Designing a minibinder for a bacterial EVE domain-containing protein

The target is a bacterial EVE domain-containing protein: MAYWLMKSEPEVFGIEHLVARPEQTEPWDGVRNYQARNMMRDQMQPGDQAFFYHSNCKEPGIVGLMEILSSGYPDPTAFDPNNRYFDPKSDPDNPRWFLVDVRYVRHLTRTITLAELKSEPLADALGDFPLIRKGNRLSIMPVTGAQWQLILSLEK

The starting binder: QEPLTPEERANPKSPRHRRLLAAFLEDAREYMRVYRELARLKEERERTGDPALDARIRELEREMERMIAEYARRYPGIGFGRAR

Co-folded model of the target and the binder:
Amino acid sequence: MAYWLMKSEPEVFGIEHLVARPEQTEPWDGVRNYQARNMMRDQMQPGDQAFFYHSNCKEPGIVGLMEILSSGYPDPTAFDPNNRYFDPKSDPDNPRWFLVDVRYVRHLTRTITLAELKSEPLADALGDFPLIRKGNRLSIMPVTGAQWQLILSLEK
Amino acid sequence: QEPLTPEERANPKSPRHRRLLAAFLEDAREYMRVYRELARLKEERERTGDPALDARIRELEREMERMIAEYARRYPGIGFGRAR
Repeated sequence: MAYWLMKSEPEVFGIEHLVARPEQTEPWDGVRNYQARNMMRDQMQPGDQAFFYHSNCKEPGIVGLMEILSSGYPDPTAFDPNNRYFDPKSDPDNPRWFLVDVRYVRHLTRTITLAELKSEPLADALGDFPLIRKGNRLSIMPVTGAQWQLILSLEK
Repeated sequence: QEPLTPEERANPKSPRHRRLLAAFLEDAREYMRVYRELARLKEERERTGDPALDARIRELEREMERMIAEYARRYPGIGFGRAR
């Protein structure tokens, strides 16, 4: 079992949108970064857990938990020219973009903010966590078991 | 077509999941062929100014609209063609 953190802009698709979906389930589509795609295509497995992280908003931070429901499969939004994530160079015989299905687990009792995660002594205790590094551009990243438990312990 | 069950989503090797994905990719092959032909015709129309191309362009645009509407009905569990 692995742990992940997955960023989404709440204006585009926030945790409340996921809650409203049938079965509280959604394909995590529209990822167009190769590192993030590789994690979904090659590393994520059903039963993995993920932090839902709200990015590019007033209070960036971890808002809830979700479960990975599938291994990676081709992202259909890449083939739909009416979709904001359309990639006109897509080749169905050699798909470039992949996704996993996720399911809502729960909200955290509060948002654990990026500012809090960067503060001491928490930042030091998180060690080499990509989210809090200078210049981090990853929208999907692994979370160690120790980091996962530490972050959950902040939920007071 | 019915959405994938939670068990089917968790198992991309399941017969139904594999069947739906294969069907989607086969349909996407035809859709992308039409898209590329339309893009080529639109470039030619811009370059030459030839109005004789307009009827063919509109025909292909209508064909793509029909395909998208049909795919939304066929593949609800895969997310293709959803309005957002």

All structures and binding effects described here are computed predictions, not experimental measurements.

The first variant is L25E/G77E. Leu25, in the binder's first helix, rests on target Pro74, while Gly77 sits in a loop with no steady contact. Our model estimates that the pair diminishes binding. It finds no reliable bound arrangement. A charge may be a poor partner for the nonpolar proline ring, but either substitution could be responsible.

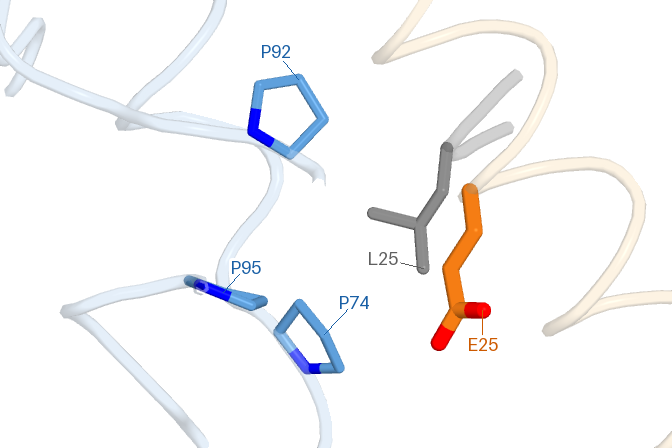
L25E near target Pro74, Pro92 and Pro95, with the old side chain gray, the new one orange and target residues blue. Each close-up shows one of several predicted models, with close polar atoms joined by dashes; the discussion ignores those that don't recur across predictions.

A10Y replaces a loop alanine that only grazes target Pro46, Leu69 and Ser70. Predicted binding improves. Tyr10 hydrogen-bonds to target Thr25 and lies against Thr25, Leu69 and Asp101, so the ring probably reaches surface that a methyl group cannot. This variant becomes the parent, the design on which further substitutions are made.

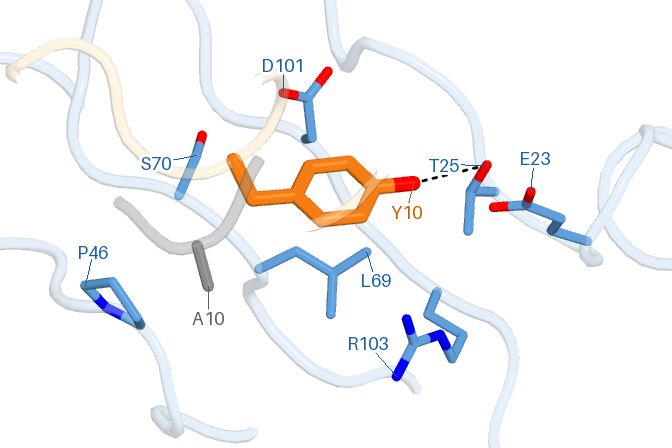
A10Y with target Thr25, Leu69, Asp101 and their neighbors.

H17V/G79H changes His17, which leans on target Tyr73 from the first helix, and Gly79, a loop residue that brushes target Pro76. For this variant, the expected strength of binding shrinks. The model cannot place it with confidence. Lost ring-to-ring contact or crowding in the loop could explain this, and the parent stays.

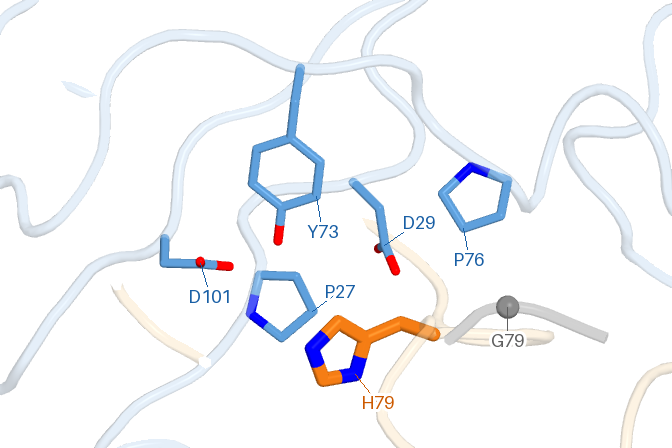
G79H near target Tyr73 and Pro76.

L21W enlarges a first-helix leucine that sits on target Pro74. Once it is made, the binder is predicted to grip more loosely than the parent. No dependable pose emerges. Tryptophan is also hydrophobic, so the trouble may be fitting its broad, rigid ring.

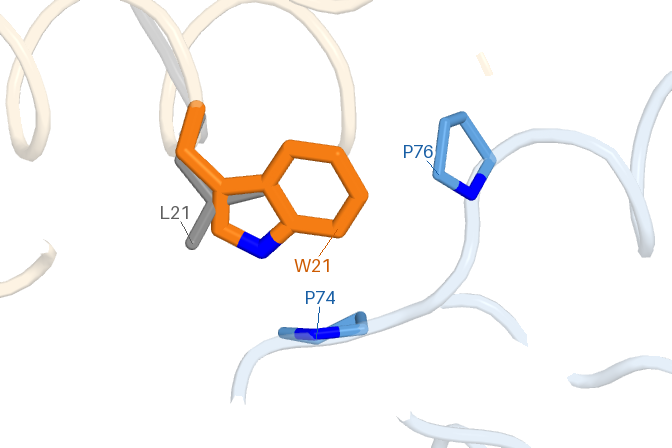
L21W beside target Pro74 and Pro76.

I68V trims a second-helix isoleucine that, in this parent, just reaches target Asn82. Computed binding is essentially flat. Val68 skims target Asp80 and Asn82, suggesting that the missing carbon was doing little. The parent keeps isoleucine.

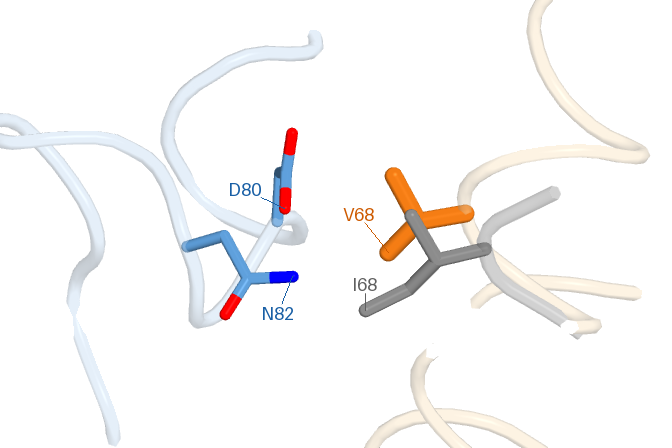
I68V beside target Asp80 and Asn82.

P12Y/M32D alters loop residue Pro12, which contacts target Tyr73, and first-helix Met32, which lies across target Phe79, Phe86, Pro88 and Pro92. Our model estimates that binding falls sharply. There is no trustworthy pose to inspect. Burying aspartate among aromatic and proline rings is likely costly, although the tyrosine may contribute too.

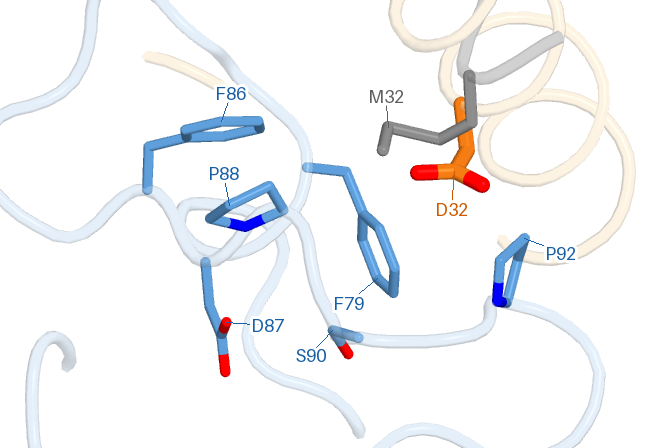
M32D among target Phe79, Phe86, Pro88 and Pro92.

P12G/A28M removes the same proline from target Tyr73 and lengthens Ala28, which faces target Phe79 and Pro92 from the first helix. Predicted binding improves greatly, making this the new parent. Met28 keeps both partners, while Gly12 has only glancing contacts. The pose shifts: binder Leu4 settles against target Asp42 and Gln45, with a backbone hydrogen bond to Asp42, and binder Tyr10 gives up its Thr25 hydrogen bond and its packing on Leu69 and Asp101. Methionine may fill the hydrophobic patch better and glycine may let the loop rearrange, but their effects cannot be separated.

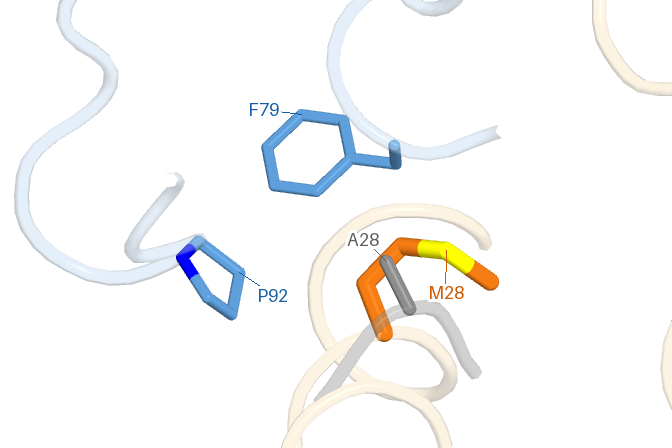
A28M beside target Phe79 and Pro92.

K13R swaps a loop lysine that lies along target Ser70, Tyr73 and Asp101 and forms a salt bridge with the last. For this variant, modelled binding strength shrinks dramatically. The binder moves, Arg13 merely brushes target Ser71, and binder Leu4 loses its hold on Asp42 and Gln45. The charge is unchanged, so arginine's longer reach and wider tip may not fit here.

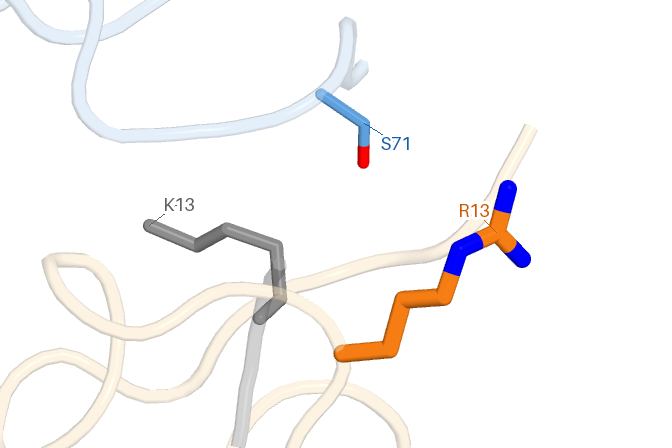
K13R near target Ser71, with the old binder laid onto the new pose.

L21A shortens the leucine that now covers both target Tyr73 and Pro74. Once it is made, the binder is expected to hold on far more loosely than the parent. The model settles on no convincing placement. Alanine probably leaves a gap, and together with L21W this suggests a site suited to leucine's size.

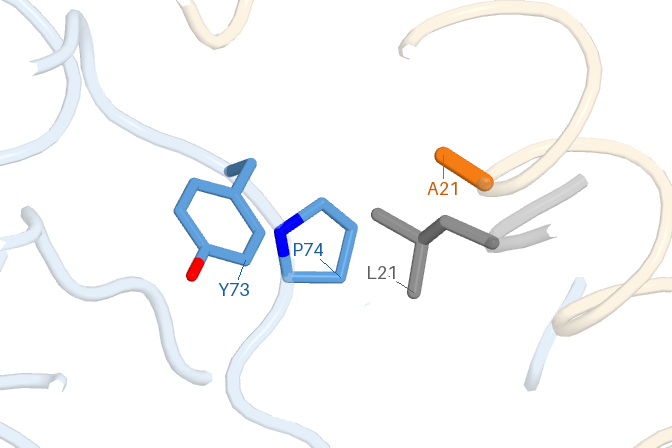
L21A beside target Tyr73 and Pro74.

N11L replaces a loop asparagine that contacts target Pro46 and hydrogen-bonds through its backbone to target Ser71. Computed binding goes down. Leu11 retains only a faint touch on Ser71. Leucine has the same backbone atoms, so asparagine may be helping the loop adopt the shape those bonds require.

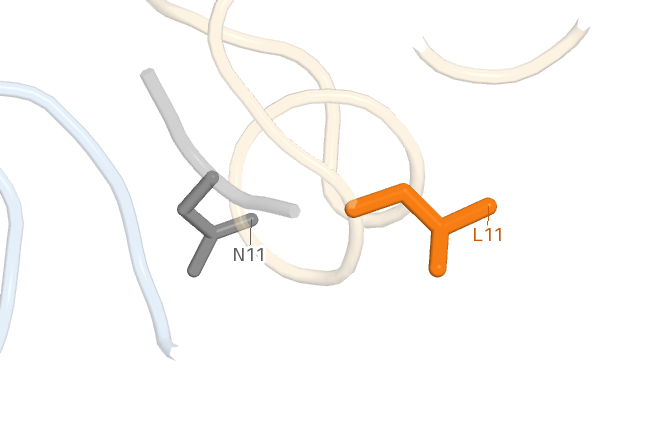
N11L, with the old binder laid onto the new pose and no target residue close enough to draw.

Y31L changes a first-helix tyrosine that presses on target Pro81. Our model estimates that it boosts binding. Leu31 itself hardly meets target Phe79 and Pro81, but other binder residues gain: Met32 reaches Phe86, Met64 reaches Pro81, and Glu65 hydrogen-bonds to Asn82. The smaller side chain may let both helices sit closer. This is now the parent.

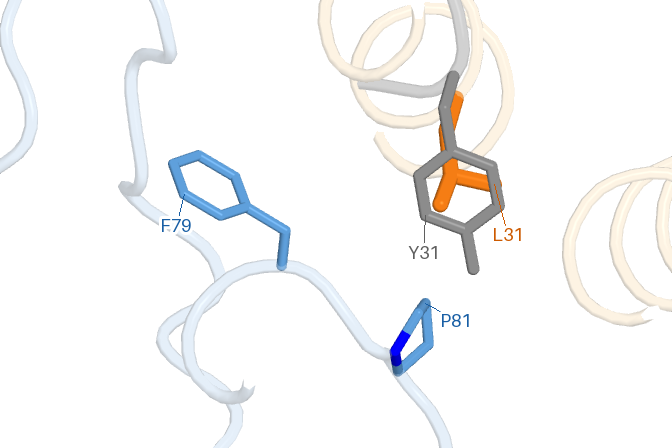
Y31L beside target Phe79 and Pro81.

R29N replaces a first-helix arginine that rests on target Pro92 and forms a salt bridge with target Asp93. Predicted binding is largely unaffected. Asn29 keeps the Pro92 contact and hydrogen-bonds to Asp93, so a neutral polar partner seems sufficient. The parent is retained.

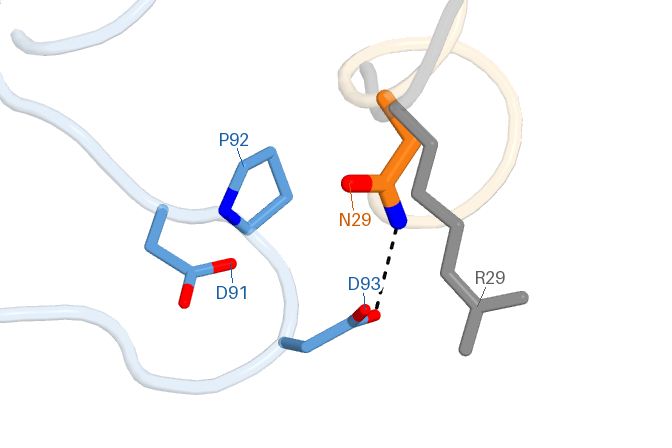
R29N beside target Asp91, Pro92 and Asp93.

R29V/G81I changes that arginine again, along with Gly81, whose backbone hydrogen-bonds to target Asp80 from the binder's last loop. For this variant, the computed strength of binding drops. Val29 still meets Pro92 but offers Asp93 nothing, Ile81 only grazes Asp80, and binder Glu65 loses its bond to target Asn82. Lost polar contacts are a plausible cause, though neither substitution is tested alone.

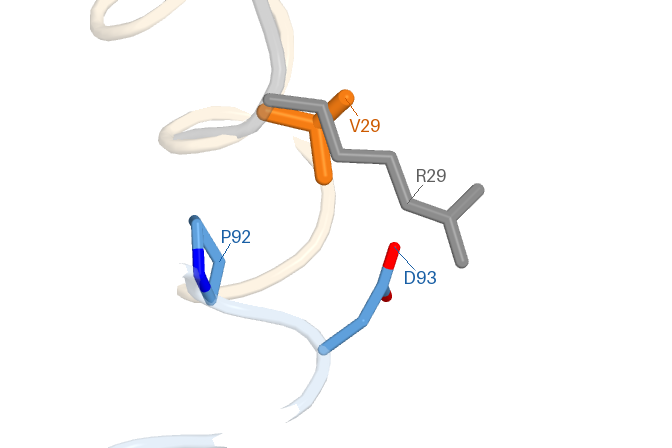
R29V beside target Pro92 and Asp93.

M64L exchanges a second-helix methionine lying on target Pro81. Once it is made, the binder is predicted to grip about as tightly as the parent. Leu64 covers the same proline, and binder Leu31 now packs there too. Either hydrophobic side chain apparently serves, and methionine stays.

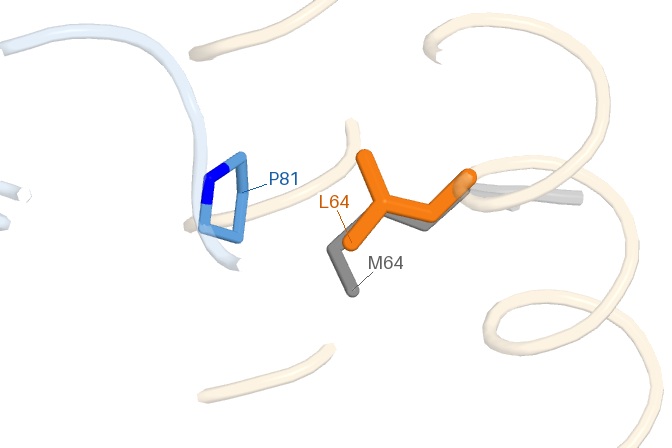
M64L beside target Pro81.

P3L/I68S changes Pro3, a loop residue in slight contact with target Asp42, and Ile68, which now sits against target Pro81. Modelled binding is down relative to the parent. Leu3 finds target Gln43, but Ser68 scarcely reaches Pro81 and Asn82. Binder Glu65 also loses its bond to Asn82, and binder Phe80 comes off target Phe79. Since valine was tolerated in an earlier parent, serine may be too small or polar, but P3L could share the blame.

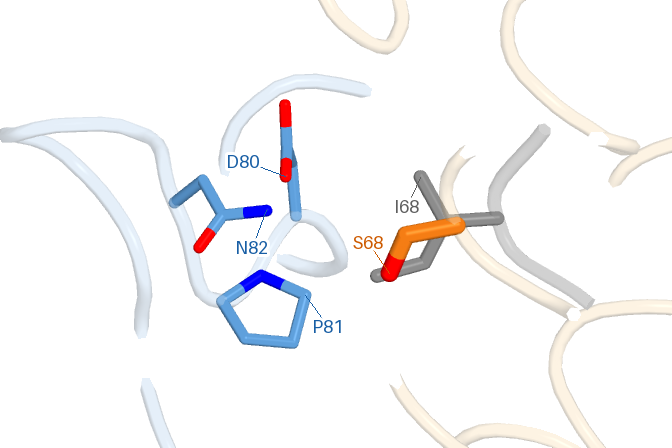
I68S beside target Asp80, Pro81 and Asn82.

L25R replaces the leucine that now spans target Pro74, Phe79 and Pro92. Our model estimates that it weakens binding. Arg25 lies against Pro92 and Asp93, leaving Pro74 and Phe79 behind. As with the earlier glutamate, a charged side chain seems a poor fit for this nonpolar patch.

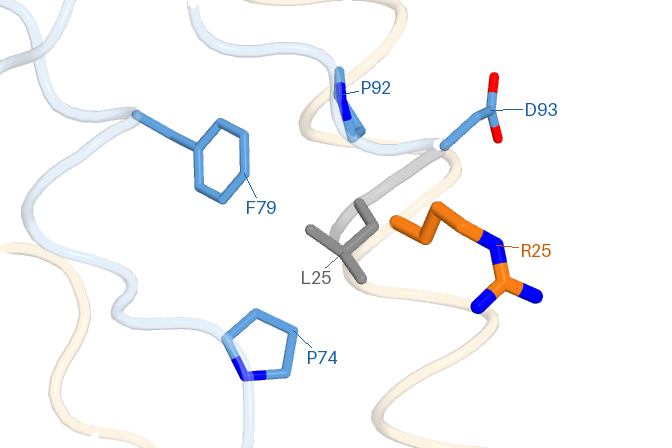
L25R among target Pro74, Phe79, Pro92 and Asp93.

The best design carries A10Y/P12G/A28M/Y31L and is predicted to bind far better than the start, with a confidently modelled interface: QEPLTPEERYNGKSPRHRRLLAAFLEDMRELMRVYRELARLKEERERTGDPALDARIRELEREMERMIAEYARRYPGIGFGRAR

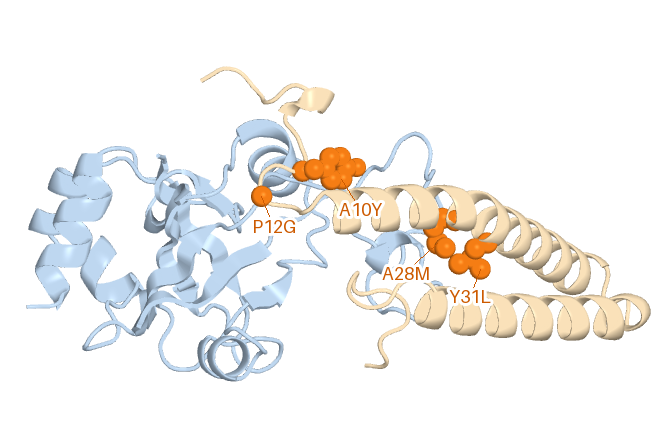
The final complex, with the target pale blue, the binder pale orange and side chains that differ from the start as orange spheres.

Above all, the predictions favor well-fitted hydrophobic side chains over the target's aromatic and proline rings. In the binder's first helix, Leu21 covers Tyr73 and Pro74, while Phe24, Leu25, Met28, Met32 and Tyr35 surround Phe79 and the nearby prolines. Position 31 does better with leucine than tyrosine. In the second helix, nonpolar residues at 64 and 68 cover target Pro81 and allow modest variation.

Around this core, the predictions favor precise polar contacts: binder Lys13 with target Asp101, arginine or asparagine at 29 with Asp93, and the backbones of Leu4, Tyr10 and Asn11 with Asp42, Ser71 and Gly72. In the final pose, Tyr10 also rests on target Tyr73 and Pro74. The predictions argue against charge at 25 and probably 32, a much larger or smaller residue at 21, and replacing Lys13 or Asn11, even with a side chain of the same charge or similar size.